Recognition of a Rhodobacterales DUF2513 protein by a nanobody

The starting design is a 125-residue nanobody that sits against a largely helical site on a DUF2513 domain-containing protein from Rhodobacterales. All structures and outcomes described here come from computation, not measurement. Residues are numbered sequentially along each chain, not by an antibody convention.

Target sequence: MPKRDLERLRAILFKAESIDINEDDYVSGYIDMMSDLSAEDAYQLLLMRDAGLIEGKDAGLGLFRITNAGHDFLDAVRDEGIWEKTKSRIVKAGGSATLDVVKEIAVSLISRAVLG

Starting nanobody: EVQLVESGGGLVQPGGSLRLSCAASGFTFSSSSMAWFRQAPGKEREGVSGILIKPGITYYADSVKGRFTISSDNAKNTVYLQMNSLRPEDTAVYYCARTNKIISPDFKESEMDYWGKGTLVTVSS

Co-folded model of the target and the binder:
Amino acid sequence: MPKRDLERLRAILFKAESIDINEDDYVSGYIDMMSDLSAEDAYQLLLMRDAGLIEGKDAGLGLFRITNAGHDFLDAVRDEGIWEKTKSRIVKAGGSATLDVVKEIAVSLISRAVLG
Amino acid sequence: EVQLVESGGGLVQPGGSLRLSCAASGFTFSSSSMAWFRQAPGKEREGVSGILIKPGITYYADSVKGRFTISSDNAKNTVYLQMNSLRPEDTAVYYCARTNKIISPDFKESEMDYWGKGTLVTVSS
């Protein structure tokens, strides 16, 4: 059974953010990533949909929009320095974390960097 | 029709620097993932660095982190590998590779669909 892959999940979200919305479908806000995705990515897309980070009936095929929660997650893990520290914290804590915990760690690290 | 042409290899002393270039043609550059691999004599080819051209996310093998920098010039359809603080163990043929799929930090050579012919880097005093 495939596992959650945080690195692929993050890479998919970054790539998705860079793809223009189809001008013929302004209402949905969907992008089409089908040609950019490998078979392994379909499972990561389903996990992201389950977590509310992306939305779309056919999200596993690469047809989706990023939700507001998905944008919040991506912003939390955007900085490479924060991302490396977040991963290090997850390893120290036993090597796995939910997406909510991943986001919470990243946000905490951002807050510490700003506040000292 | 797809071509990847590496250049910039040569002989350099330990601690020195080199910049490799990979000129690409025959595909949509901005939608691609590109990577540098290297193969030392008697060893398997290994990933060195990768980039998702758009939006510009980069990856590095642990052995080169902090010393090597991958970048791209999208106007020239060219990917670069700046190699600083070179060590004898960096001696290898360096290959540029491409895929139209997303890659992650543990990218493998089996994910790449096109390869350059390679450029030799020798680090020796």
């Amino acid at each position: 059974m495939p596992k959650r892959d945080l690195e692929r999940l993050r890479a998919i979200l970054f790539k998705a953010e860079s793809i223009d919305i189809n001008e013929d479908d302004y209402v949905s806000g969907y992008i089409d990533m089908m040609s950019d995705l490998s078979a392994e990515d379909a499972y990561q897309l389903l996990l992201m949909r389950d977590a509310g980070l992306i939305e779309g009936k056919d999200a596993g095929l690469g047809l989706f929009r990023i939700t507001n929660a998905g944008h919040d997650f991506l912003d939390a893990v955007r900085d490479e320095g924060i991302w490396e520290k977040t991963k290090s914290r997850i390893v120290k804590a036993g090597g796995s974390a939910t997406l909510d915990v991943v986001k919470e760690i990243a946000v905490s690290l951002i807050s510490r960097a700003v506040l000292g | 029709e797809v071509q990847l042409v590496e250049s910039g290899g040569g002989l350099v002393q330990p601690g020195g620097s080199l910049r490799l270039s990979c000129a690409a043609s025959g595909f949509t550059f901005s939608s691609s993932s590109m990577a540098w691999f290297r193969q030392a004599p008697g060893k398997e080819r290994e990933g060195v660095s990768g980039i998702l051209i758009k939006p510009g996310i980069t990856y590095y093998a642990d052995s080169v982190k902090g010393r090597f920098t991958i970048s791209s010039d999208n106007a020239k359809n060219t990917v670069y590998l700046q190699m600083n603080s070179l060590r004898p163990e960096d001696t290898a043929v360096y290959y540029c590779a491409r895929t139209n799929k997303i890659i992650s930090p543990d990218f493998k050579e089996s994910e790449m669909d096109y390869w350059g012919k390679g450029t030799l880097v020798t680090v020796s005093s």

From the nanobody's CDR1, the backbone of Ser31 hydrogen-bonds to target Lys15. In CDR2, Lys54 bonds through its own backbone to Lys15 and also to the backbone of target Ser18. Pro55 rests on target Phe14 and Ser18, and Ile57 on Phe14.

In CDR3, Ile102 lies against target Ala11, Ile12 and Lys15, while its backbone bonds to Arg8 and to the backbone of Asp36. Lys101 bonds to the backbones of target Ser35 and Leu37. Ser104 and Pro105 touch target Arg8 and Glu7, respectively, and Glu111 forms a salt bridge with Arg8. Each mutant is built from and compared with the template, the best design so far.

Think of L52I with P55M as a large downgrade to predicted binding. In the template's CDR2, Leu52 only grazes target Ala11, while Pro55 lies on Phe14 and Ser18. The mutant has no reliable pose, so its contacts cannot be read. Methionine removes the backbone constraint of proline and isoleucine moves a branch closer to the main chain, so either could disturb the loop.

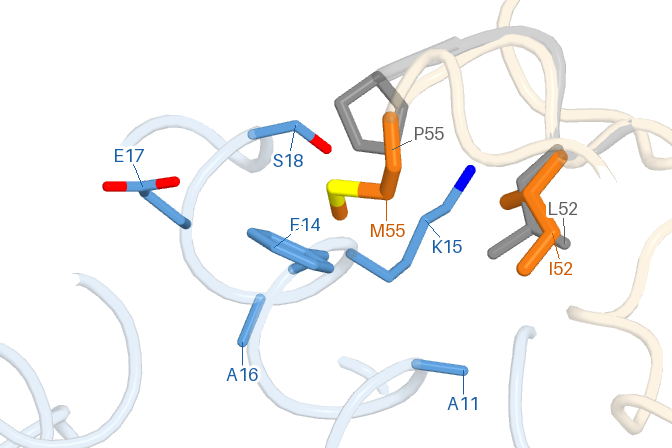
L52I and P55M laid onto the template's pose near target Ala11, Phe14 and Ser18, with old side chains gray, new ones orange and target residues blue. These views use one predicted model apiece and draw its polar contacts as dashes; a bond that most other predictions lack is treated as absent in the text.

The binder bearing S31I and Y59F falls far below the template in predicted binding. Ser31 reaches target Lys15 through its backbone, and Tyr59 in CDR2 brushes Ala11. Isoleucine could in principle keep a backbone bond, but its bulk may crowd it, and phenylalanine lacks the tyrosine hydroxyl. With no dependable placement for the mutant, the cause stays open.

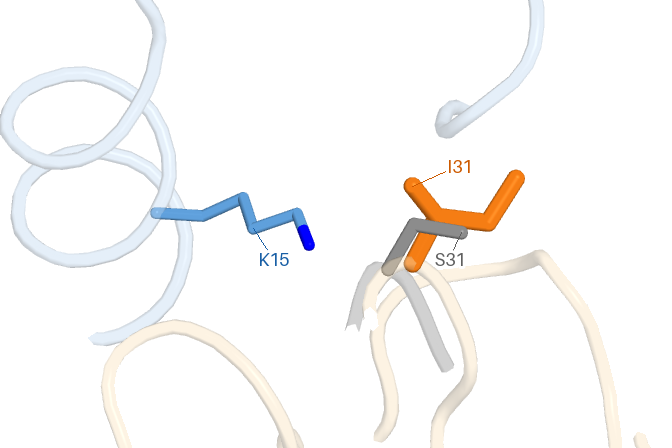
S31I beside target Lys15.

For P55A with I102T, the prediction is that binding deteriorates sharply. Both substitutions shrink side chains that cover the target helix, Pro55 at Phe14 and Ser18, and Ile102 at Ala11, Ile12 and Lys15. Threonine also brings a hydroxyl to a largely nonpolar patch. No convincing complex emerges, and lost hydrophobic contact at either site is a plausible reason.

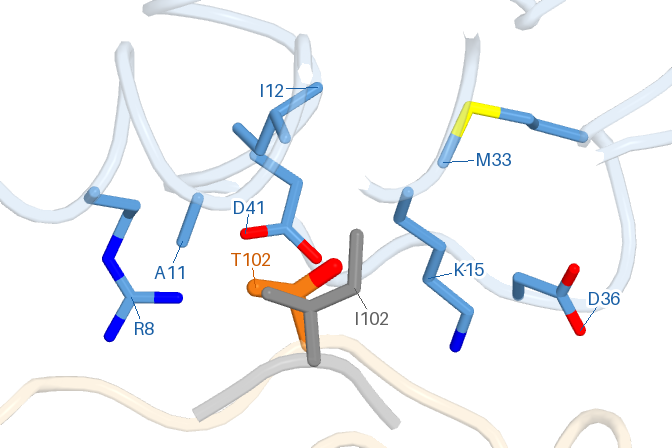
I102T among target Arg8, Ala11, Ile12, Lys15 and Asp36.

With K54H and I57Q in place, the nanobody is predicted to bind more loosely. His54 lies on target Phe14 and Ser18 and bonds to Glu17, but lacks the lysine's bonds to Lys15 and Ser18. Polar Gln57 leaves Phe14 and only skims Arg10 and Glu80. Elsewhere, the binder's Asn100 gains bonds to target Lys15, Ser35 and Asp36, while Ile102 loses its backbone pairing with Asp36, Pro55 leaves Ser18 and Pro105 leaves Glu7. The new hydrogen bonds apparently do not repay the losses.

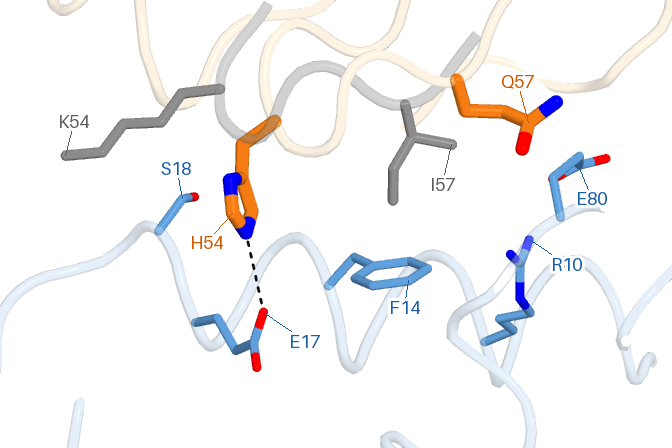
K54H and I57Q near target Arg10, Phe14, Glu17, Ser18 and Glu80.

Predicted binding, given I102A and P105D, drops steeply. Alanine removes most of the side chain that covers target Ala11, Ile12 and Lys15. Aspartate replaces the proline lying against target Glu7, where like charges could repel. Either might explain why the mutant finds no trustworthy pose.

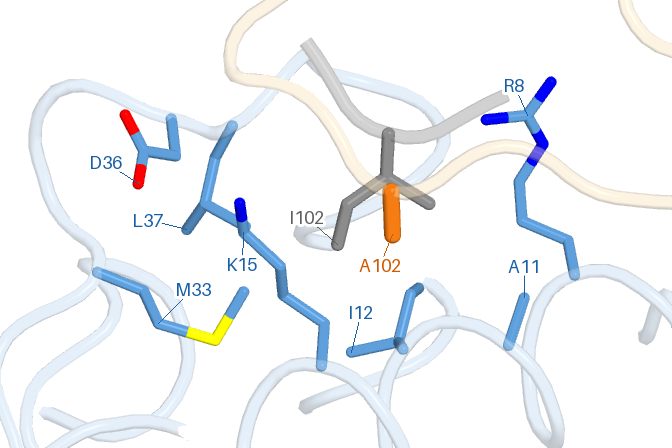
I102A facing target Arg8, Ala11, Ile12, Lys15 and Asp36.

Think of I57L as an upgrade to predicted binding. Isoleucine at this CDR2 position rests on target Phe14, whereas leucine keeps that contact and also reaches Ala11. The two have the same volume, but leucine branches farther from the backbone, which seems to fit this nonpolar face of the helix better. The mutant becomes the template.

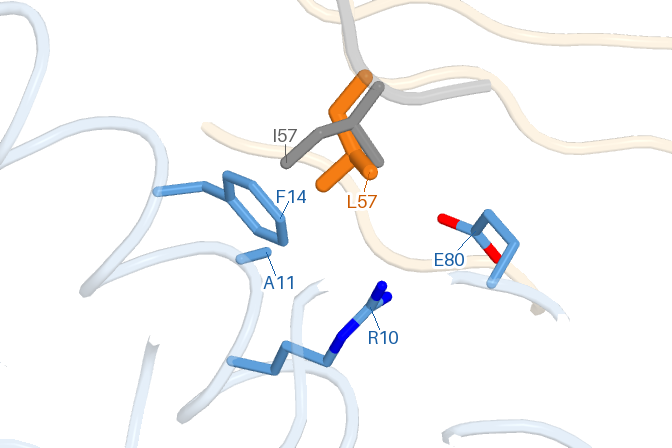
I57L beside target Ala11 and Phe14, with Arg10 and Glu80 nearby.

The binder bearing S32L and L52F is predicted to underperform the new template by a wide margin. Ser32 in CDR1 has no persistent contact with the target, and Leu52 lightly touches Ala11 and Lys15. Both substitutions add bulk, perhaps more than the loops can accommodate, although the mutant's placement is too uncertain to show a clash.

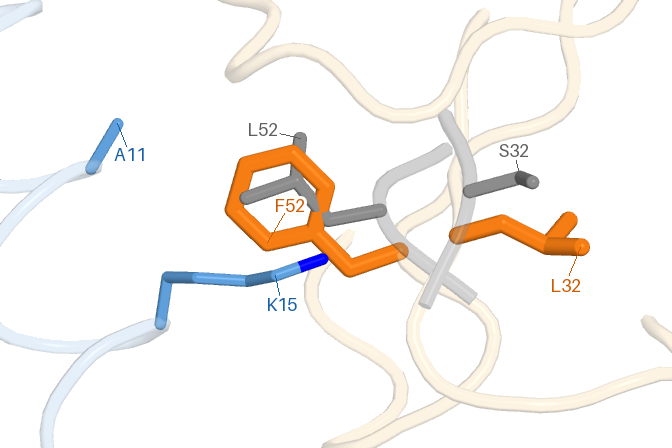
S32L and L52F near target Ala11 and Lys15.

For K54Q with P55M, predicted binding deteriorates severely. In the template, Lys54 bonds to target Lys15 and Ser18, and Pro55 now lies across Phe14, Lys15 and Ser18. The mutant gives up a charge and a rigid ring together and has no reliable pose. P55M has now appeared in two such mutants, which casts suspicion on it without isolating it.

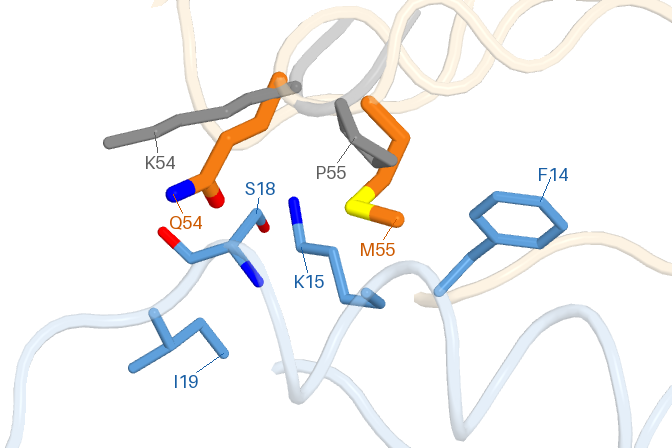
K54Q and P55M laid onto the template's pose near target Phe14, Lys15 and Ser18.

With K101N and I102L in place, the nanobody is expected to bind far more loosely. The template's Lys101 bonds to the backbones of target Ser35 and Leu37 and lies on Asp36 and Leu37, a span that the shorter asparagine may not cover. Leucine preserves the hydrophobicity of Ile102 but changes the shape presented to Ala11, Ile12, Lys15 and Met33. No credible complex is available to separate these effects.

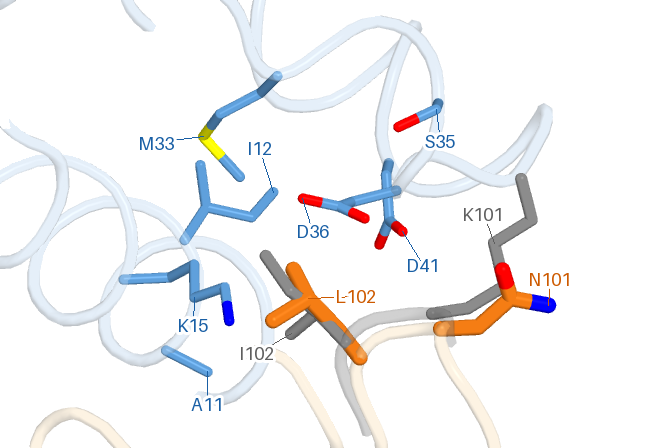
K101N and I102L near target Ala11, Ile12, Lys15, Met33, Ser35 and Asp36.

Predicted binding, given N100G and M112F, rises. The contacts at these CDR3 positions do not explain why: residue 100 only brushes target Ser35 and Asp36 before and after, and residue 112 makes no lasting target contact in either form. Elsewhere, Ile102 gains contact with target Leu37 and Glu111 loses its salt bridge to Arg8. A flexible glycine or a larger aromatic side chain may let the loop settle differently, but neither can be credited alone. Both are carried into the template.

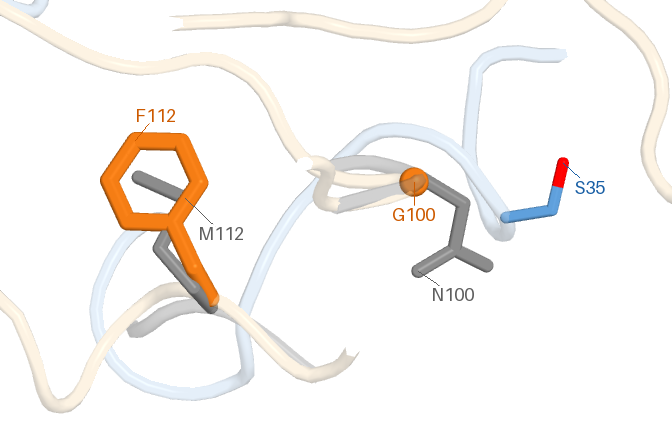
N100G and M112F with target Ser35.

Think of S31G with I103L as a downgrade to predicted binding. Gly31 loses the serine's backbone bond to target Lys15, possibly because it leaves CDR1 more mobile. In CDR3, Ile103 grazes target Arg8 and Ala11, and Leu103 only Ala11. The neighboring Ile102 also trades its contact with target Leu37 for one with Asp36, so the cost could arise in either loop.

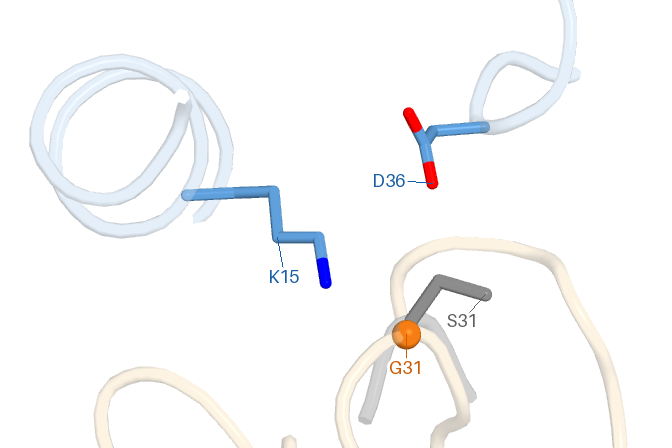
S31G near target Lys15 and Asp36.

The binder bearing I103L alone underperforms the template in predicted binding. Again residue 103 loses its light touch on target Arg8, and Ile102 shifts its packing from Leu37 to Asp36. The salt bridge from Glu111 to Arg8 returns without rescuing the design. Ile103 may therefore matter by positioning its neighbor, and this substitution could account for the previous loss without S31G.

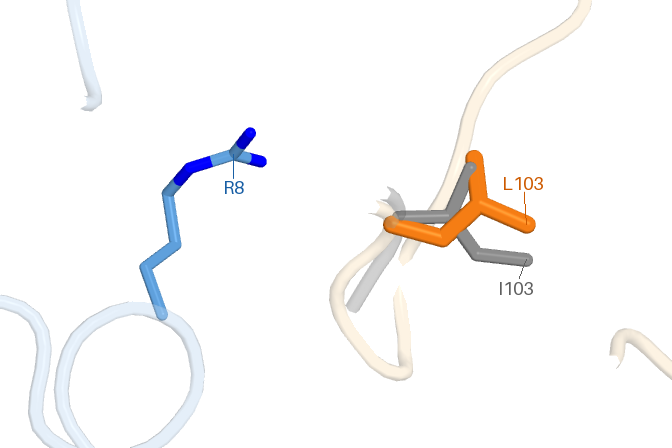
I103L beside target Arg8.

For K54Y, the prediction is that binding deteriorates greatly. Tyrosine still rests on target Ser18, but the bonds to Lys15 and the Ser18 backbone disappear, as they do with histidine. Farther away, Ser104 gains contact with target Arg8 and Ile102 loses Leu37. A slender, flexible lysine probably reaches the backbone carbonyl and preserves the loop's geometry in a way these rings cannot.

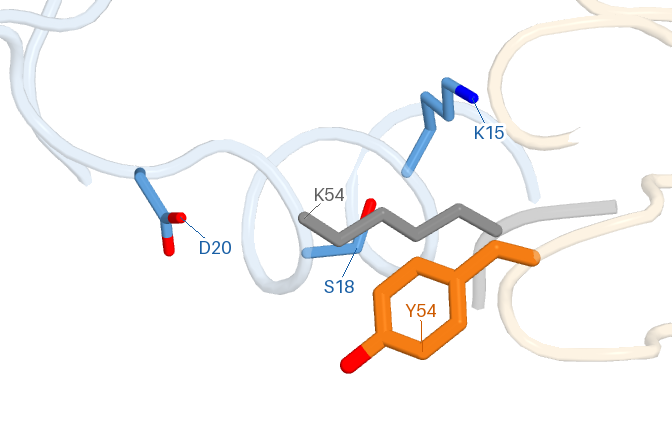
K54Y near target Lys15, Ser18 and Asp20.

With P55F in place, the nanobody is predicted to bind much more loosely. Proline fits against target Phe14, Lys15 and Ser18, whereas the phenylalanine mutant has no dependable pose. This substitution isolates the position and shows that a larger hydrophobic surface is not enough. Together with the alanine and methionine mutants, it suggests that proline's compact shape or its hold on the backbone is what matters.

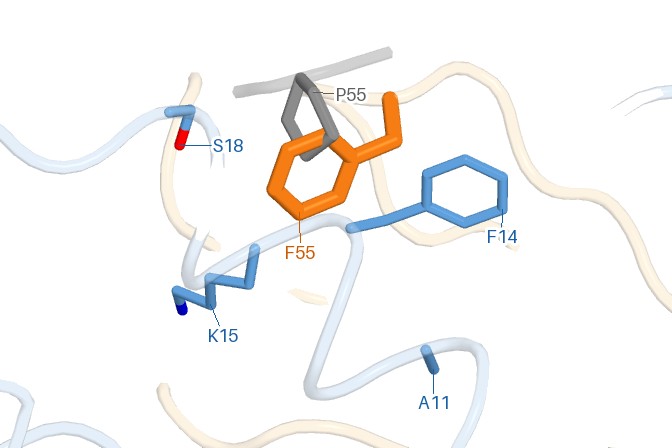
P55F facing target Ala11, Phe14, Lys15 and Ser18.

Predicted binding, given L52W, drops sharply. Leu52 makes only glancing contact with target Ala11 and Lys15, yet replacing it is enough to leave the complex without a well-defined placement. The indole may simply be too large. Since the isoleucine and phenylalanine mutants also fare badly, albeit with other substitutions present, leucine's particular shape may help to support CDR2.

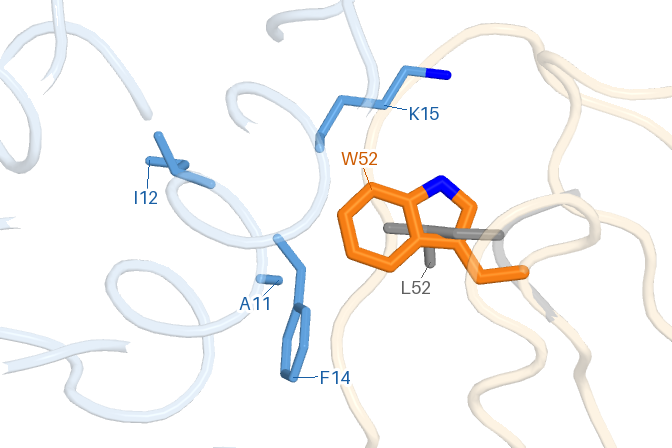
L52W near target Ala11, Ile12, Phe14 and Lys15.

Think of K101V as roughly neutral for predicted binding. Valine cannot make the lysine's bonds to the backbones of target Ser35 and Leu37, but it keeps the packing on Asp36 and Leu37, and Glu111 regains its salt bridge to Arg8. Nonpolar contact may thus be the more useful part of residue 101, unless the salt bridge offsets the loss. The template keeps its lysine.

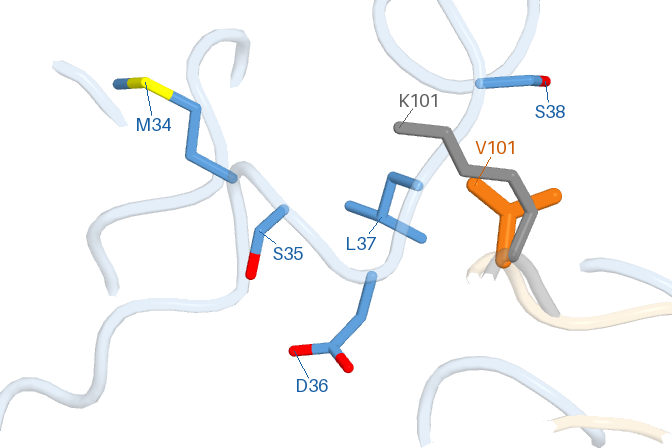
K101V beside target Ser35, Asp36 and Leu37.

The binder bearing S30G and L57Y falls well below the template in predicted binding, a large loss. Residue 30 in CDR1 just brushes target Lys15 in both forms. Tyr57 stays on Phe14, lies against Arg10 and bonds to Arg10 and Glu80, but gives up the leucine's contact with Ala11. As with glutamine, turning toward these charged residues may be a poor exchange for nonpolar fit, though a contribution from the glycine cannot be excluded.

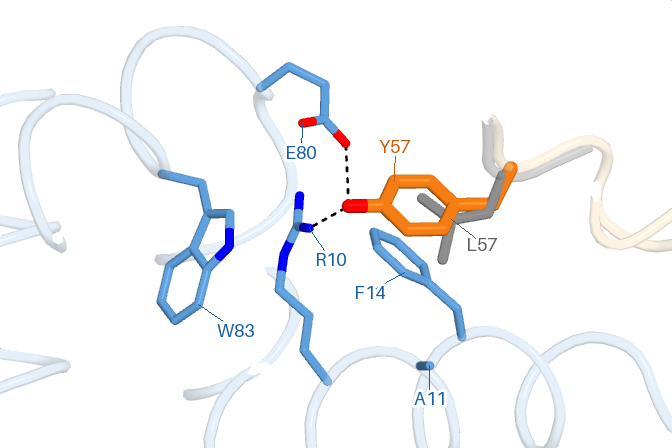
L57Y among target Arg10, Ala11, Phe14, Glu80 and Trp83.

The best design overall carries I57L, N100G and M112F. Its modelled interface is confident, and its predicted binding is far better than that of the starting nanobody.

Final nanobody: EVQLVESGGGLVQPGGSLRLSCAASGFTFSSSSMAWFRQAPGKEREGVSGILIKPGLTYYADSVKGRFTISSDNAKNTVYLQMNSLRPEDTAVYYCARTGKIISPDFKESEFDYWGKGTLVTVSS

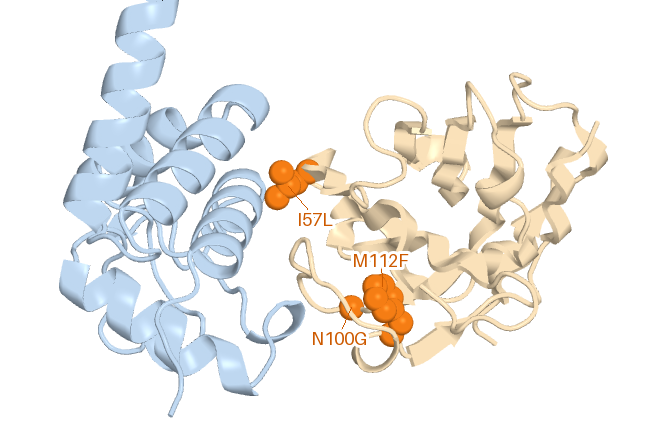
The final complex, with the target pale blue, the nanobody pale orange and the side chains that differ from the start shown as orange spheres.

The predictions favor a binder that covers the target helix around Ala11, Ile12, Phe14 and Lys15 with closely fitting nonpolar side chains. In CDR2, that means leucine at 57 and proline at 55, alongside a lysine at 54 that bonds to target Lys15 and Ser18. In CDR3, they favor isoleucine at 102, spanning the helix and target Leu37 with its backbone bonded to Arg8 and Asp36, although that position is never varied alone. Lysine or valine serves at 101, while the binder's Ser31 keeps its bond to Lys15 and Pro105 stays on Glu7.

Positions with little direct contact also count, with leucine preferred at 52, isoleucine at 103, and glycine at 100 paired with phenylalanine at 112. The predictions argue against aromatic rings at 52, 54 and 55, and more tentatively against polar side chains at 57. Extra hydrogen bonds or a salt bridge to Arg8 are not favored when they come at the expense of the close fit along the helix and against Leu37.